# Editing a nanobody against a DNA ligase BRCT domain

The target is the BRCT domain of DNA ligase from Limosilactobacillus reuteri.

Target sequence: NPDSEWNGRRVVLTGKLTEMTRGEAKSWLENHGAKVTESVSKKTDIVIAGADAGSKLTKAQNLGIDVWNEQQFSQAMKEEQ

Starting nanobody, numbered sequentially along the chain: EVQLQESGGGLVQAGGSLRLSCAASGSISRKYLVGWYRQAPGKQREVVAVIFRFGSIYYVDSVKGRFTISRDNAKNTVYLQMNSLKPEDTAVYYCNVQRRGRGGGSEWGKGTLVTVSS

Co-folded model of the target and the binder:
Amino acid sequence: NPDSEWNGRRVVLTGKLTEMTRGEAKSWLENHGAKVTESVSKKTDIVIAGADAGSKLTKAQNLGIDVWNEQQFSQAMKEEQ
Amino acid sequence: EVQLQESGGGLVQAGGSLRLSCAASGSISRKYLVGWYRQAPGKQREVVAVIFRFGSIYYVDSVKGRFTISRDNAKNTVYLQMNSLKPEDTAVYYCNVQRRGRGGGSEWGKGTLVTVSS
């Protein structure tokens, strides 16, 4: 979907999600054109952090990468329906 | 590239109100998600409120019913009305715009300090 907010974005998921599984989140993101990766780097556009997010969250903060909580992500998903 | 400038911060007693403004140097209309974030001393920056592209709004639970985010696209300005302020609301408040999709990015203002005294 070329009009999706997520098209072309590099996304890292971390921590425990409560509203969906990480697999569901990954599938949704990929279906909307995002590249979901396991490692945070300077090229990462956004980290979606659930509960107990560990070193990936810390690295994102140190690199100045945008961090969303699960609720922000869930709201964004609803808007994209 | 969009530049952001916040204003309206200051010292206020608990229970009081402040209105923050964020002036953008260019259009922040439908292609931007706009929001307010805050960072208290020694804490991570946290989301306060976001207006998504199609107008839905997210508020963090701690401000629901007390804060209202809005925007005026004609003035390229985002607002945060803060009522019933608490000492826990003390923080530097940052305006943020995020352009999503290919070639998109995030822009931050320099912040405005809000101090709520008891």

All structures and binding effects here are computed, not measured.

## Around target D66, E5 and E79

Q: Is predicted binding lost with Q98K in the binder's CDR3?

A: Yes, it declines sharply, so the starting design remains the parent sequence, the best so far. Q98 rests against target D66 and hydrogen-bonds to target W68. Lysine might seem suited to acidic D66, but this candidate has no reliable pose.

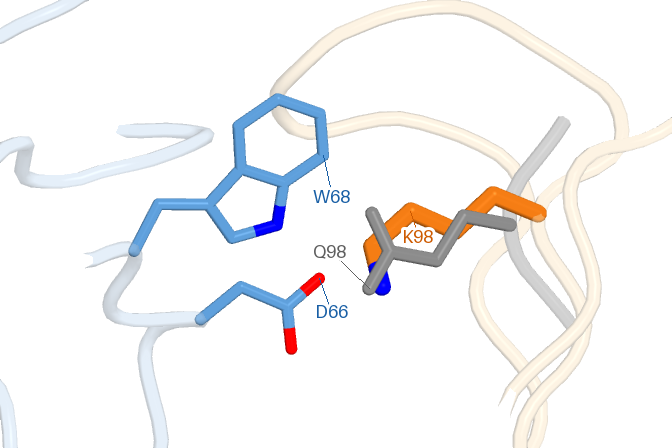
Q98K overlaid on the earlier pose, with the old side chain gray, the new one orange and target D66 and W68 blue. These views use one predicted model apiece and draw its polar contacts as dashes; the description keeps to bonds found in a majority of the models.

Q: Is predicted binding lower or higher after G101A in CDR3?

A: Lower, and the edit is dropped. G101 forms a backbone hydrogen bond with target E5, whereas alanine makes no lasting contact, and CDR2 loses some contact with target E79. The loop may need glycine's flexibility.

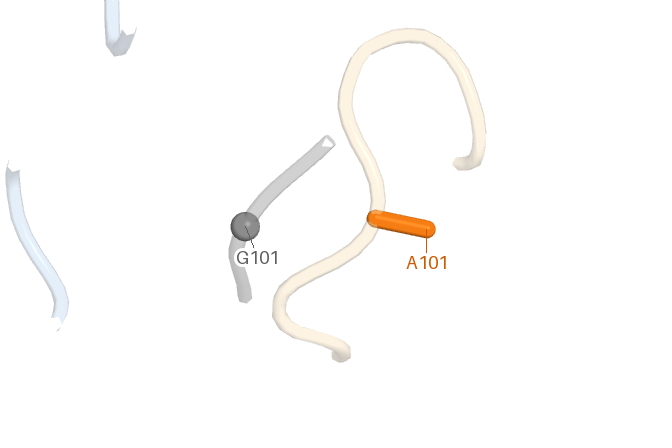
G101A, with the old binder overlaid on the new pose.

Q: True or false: the CDR2 candidate F54P is predicted to bind less tightly than the parent sequence.

A: True, much less tightly, so it is discarded. F54 lies against target E79 and hydrogen-bonds to it through the backbone. Proline lacks a backbone NH and constrains the loop, which may explain why no dependable pose emerges.

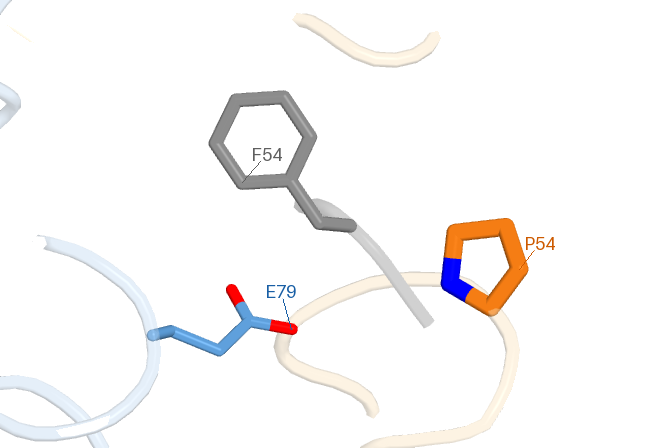
F54P overlaid on the earlier pose, beside target E79.

Q: Is predicted binding impaired by Y32W in CDR1 together with F54R and Q98K?

A: Not at all; it is enhanced, and this becomes the parent sequence. Neither Y32 nor W32 holds a steady contact. R54 keeps the backbone bond to target E79 but loses phenylalanine's packing. K98 forms a salt bridge with target D66 and lies against I46 and R9, despite R9's like charge. Since Q98K alone fares badly, its effect appears to depend on context, and no single edit earns the credit.

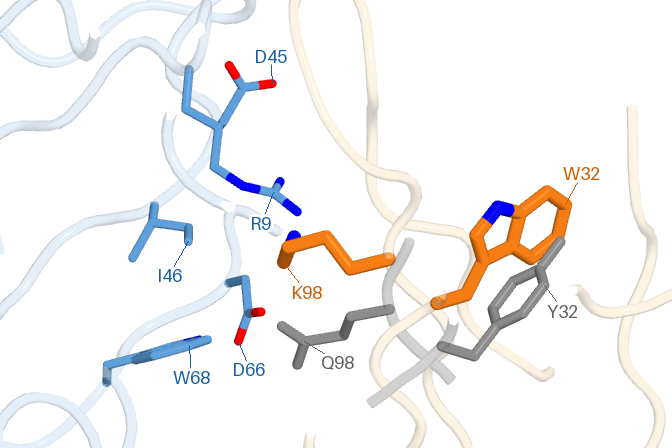
Q98K and Y32W with target R9, D45, I46, D66 and W68.

Q: Is predicted binding lost with G55A, S56F and I57V in CDR2?

A: Yes, it falls steeply, with no reliable pose, and the edits are dropped. G55 and I57 only graze the target, but S56 hydrogen-bonds to target Q75 and E79. Losing its hydroxyl could matter, as could crowding at 55.

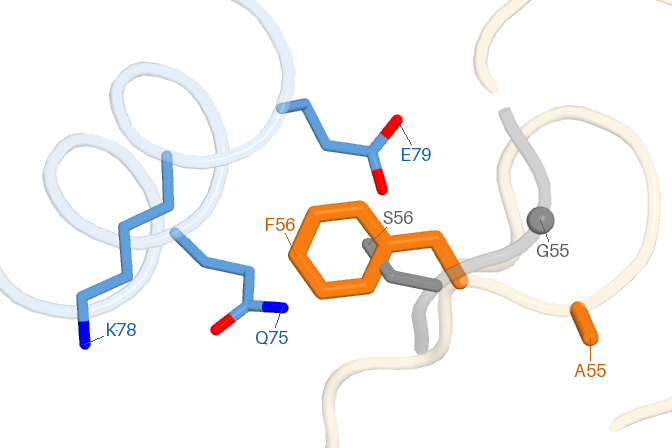
S56F and G55A overlaid on the earlier pose, near target Q75, K78 and E79.

## Around target D45 and Q72

Q: Is predicted binding lower or higher after G103H in CDR3?

A: Higher, and the edit is carried forward. G103 has no stable contact. Histidine nestles against target K43 and D45, hydrogen-bonding to D45 and the K43 backbone, while its own backbone pairs with target G8. Binder G104 and I57 also gain backbone bonds. The polar ring probably suits this charged patch.

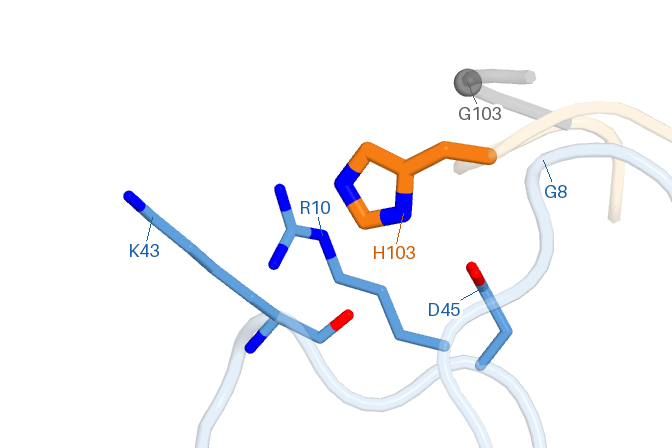
G103H with target G8, R10, K43 and D45.

Q: True or false: the CDR2 candidate Y58V is predicted to bind less tightly than the parent sequence.

A: True, by a wide margin, so tyrosine stays. Y58 hydrogen-bonds to target N69 and covers Q71 and Q72. Valine touches Q72 and Q75 but presumably cannot reach N69, and binder Y37 loses its hydrogen bond to Q72.

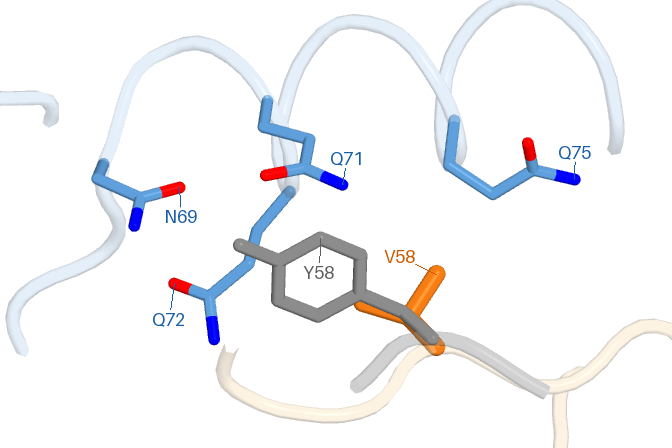
Y58V with target N69, Q71, Q72 and Q75.

Q: Is predicted binding impaired by F52Y and G55K in CDR2 with G104A in CDR3?

A: Yes, severely; no convincing pose forms and the candidate is discarded. F52 sits against target W68, Q75, A76 and E79, where an added hydroxyl may not fit. Replacing G55, which skims E79, or G104, whose backbone bonds to D45, could equally be responsible.

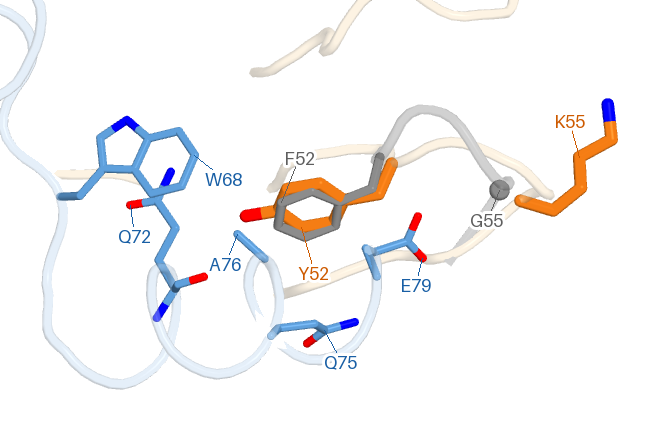
F52Y and G55K overlaid on the earlier pose, near target W68, Q72, Q75, A76 and E79.

Q: Is predicted binding lost with Y58T?

A: Yes, it drops sharply, and tyrosine again stays. Threonine contacts only target Q75, giving up N69, Q71 and Q72, and the binder's Y37 bond to Q72 disappears. With valine, this suggests that the position needs the ring's reach, and that a hydroxyl alone is insufficient.

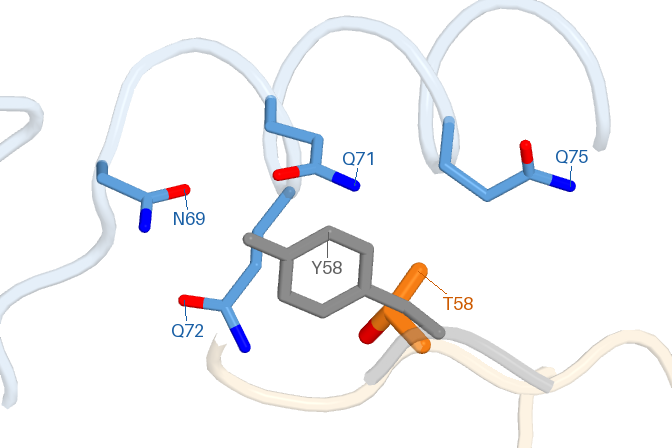
Y58T with target N69, Q71, Q72 and Q75.

## Around target R9 and the CDR2 edge

Q: Is predicted binding lower or higher after R99L in CDR3?

A: Much higher, giving a new parent sequence. Both residues hydrogen-bond to target R9 through their backbone. The gain in contact is at binder W32, which now settles against target E5, W6 and R9, although a few contacts elsewhere lapse. Replacing a long, positive side chain near R9 may let the tryptophan move in.

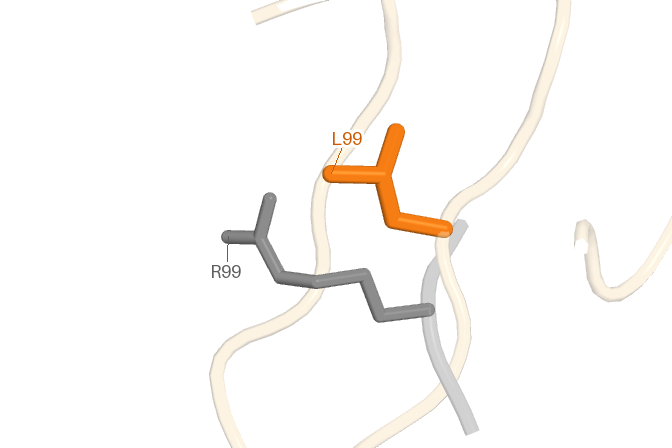
Close-up of R99L in the binder.

Q: True or false: the L99V candidate is predicted to bind less tightly than the parent sequence.

A: True, so leucine stays. The backbone bond to target R9 survives, and the contacts do not explain the decline. Valine is also uncharged, so leucine's shape presumably matters too.

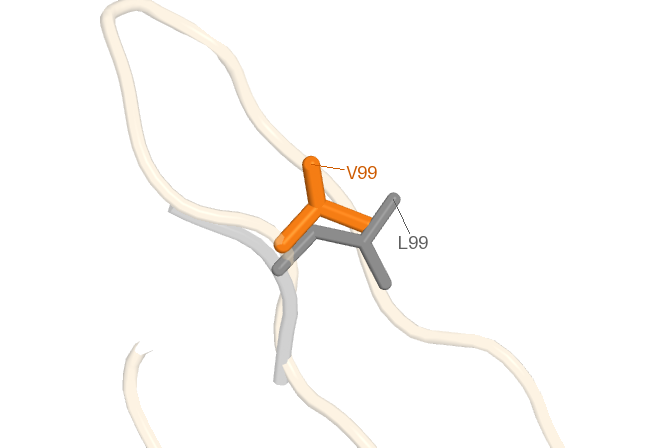
Close-up of L99V in the binder.

Q: Is predicted binding impaired by I57K in CDR2?

A: No, it is preserved, and the parent sequence is unchanged. Both side chains merely brush target Q75, which may explain the tolerance. Binder Q44 loses its hydrogen bond to target Q61 at no evident cost.

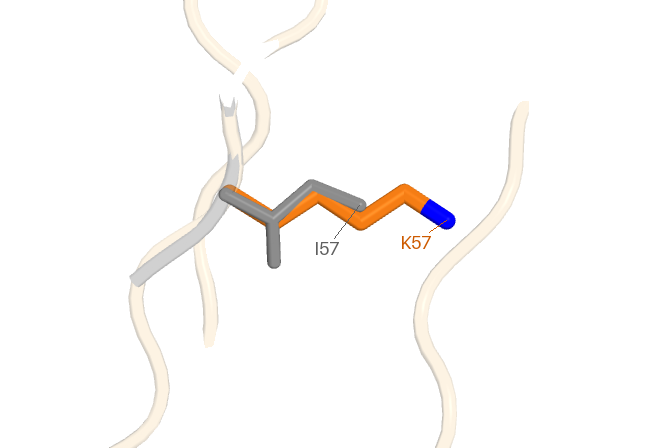
Close-up of I57K in the binder.

Q: Is predicted binding lost with S56P in CDR2 plus G104M and S106Y in CDR3?

A: Yes, it declines heavily, without a reliable pose, and none is kept. Proline removes the hydroxyl and backbone NH that S56 can offer target Q75 and E79. G104 now bonds to target R9 through its backbone, and S106 grazes D66; added bulk at either could contribute.

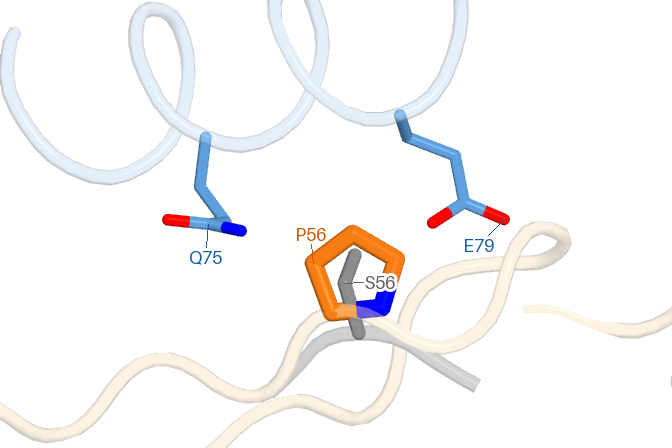
S56P overlaid on the earlier pose, beside target Q75 and E79.

Q: Is predicted binding lower or higher after G55Y in CDR2?

A: Far lower, with no dependable pose, so glycine stays. G55 hardly meets target E79, yet the candidates carrying alanine, lysine or tyrosine here all fare badly. Only tyrosine is tried alone, but the loop may need a backbone shape that favors glycine.

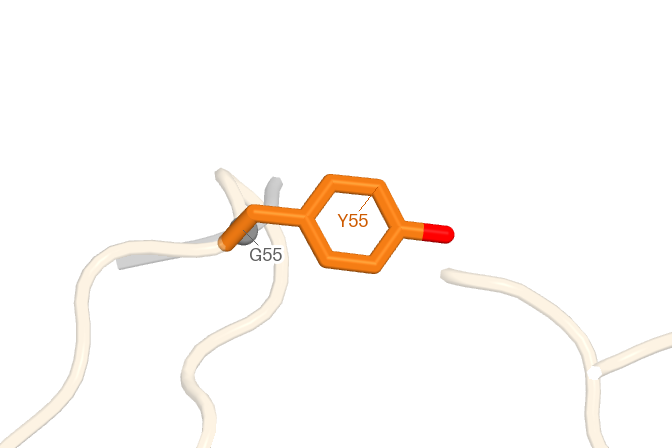
G55Y overlaid on the earlier pose.

Q: True or false: the CDR3 candidate R102S is predicted to bind less tightly than the parent sequence.

A: True, and arginine stays. Both residues touch target G8, but binder K98 loses its packing with D66 and moves near the like charge of R9. That shift may outweigh its new contact with I46 and a regained bond from binder S106 to D66.

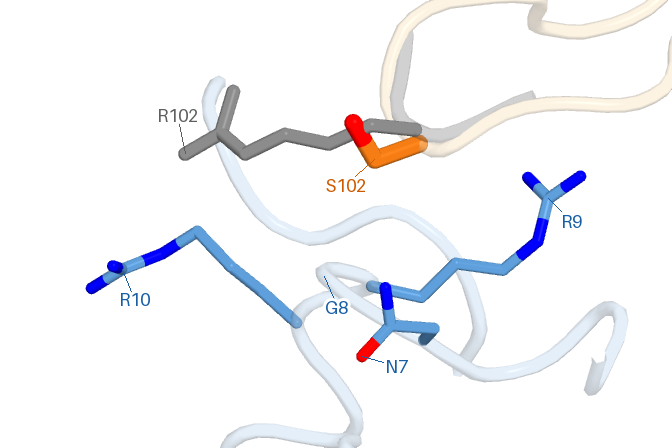
R102S with target N7, G8, R9 and R10.

Q: Is predicted binding impaired by W32Q, R54Y and S106N, one in each CDR?

A: Yes, greatly, and the edits are dropped. W32 spans target E5, W6, R9, I46 and W68, while glutamine holds none of them. Y54 retains the E79 contacts and N106 bonds to the D45 backbone, but the pose shifts and CDR3 loses links to E5, G8 and R9. Losing the large ring is a likely cause, though it is not isolated.

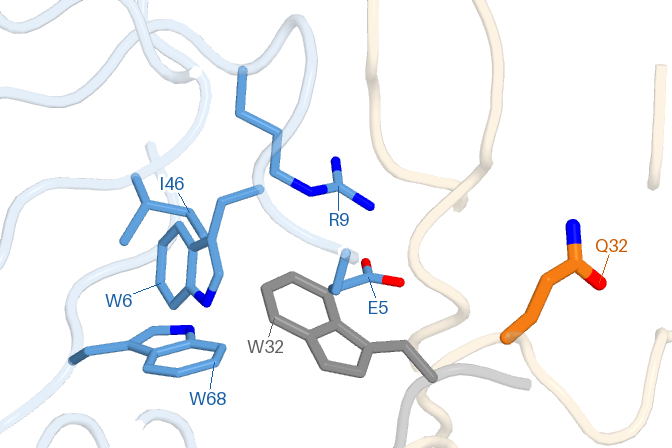
W32Q with target E5, W6, R9, I46 and W68.

## The whole interface

The best design carries Y32W, F54R, Q98K, R99L and G103H, and is predicted to bind far better than the start.

Final sequence: EVQLQESGGGLVQAGGSLRLSCAASGSISRKWLVGWYRQAPGKQREVVAVIFRRGSIYYVDSVKGRFTISRDNAKNTVYLQMNSLKPEDTAVYYCNVKLRGRHGGSEWGKGTLVTVSS

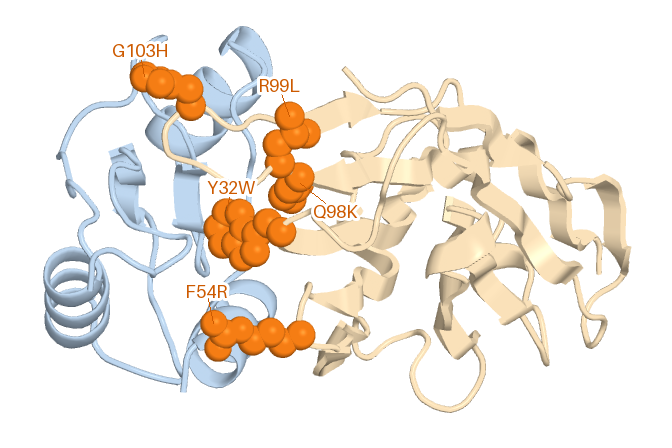
The final complex, with the target pale blue, the binder pale orange and changed side chains as orange spheres.

The predictions favor aromatic side chains at the binder's core contacts: W32 across target E5, W6, R9, I46 and W68, F52 against W68 and the Q75–E79 helix, and Y58 reaching N69. Positive side chains meet the target's acids, with R53 and R100 at E5 and, in this context, K98 at D66. Small, polar S56 bonds to Q75 and E79, while framework Y37 and Q44 bond to Q72 and Q61.

In CDR3, whose backbone binds target R9, the predictions favor leucine at 99, glycine at 101 and arginine at 102. Histidine at 103 helps when introduced, although its contacts do not persist in the final model. Position 57 tolerates lysine. The changes to avoid are proline at 54, replacement of G55, short side chains at 58 and, less certainly because they occur only in combinations, loss of W32, F52 or S56.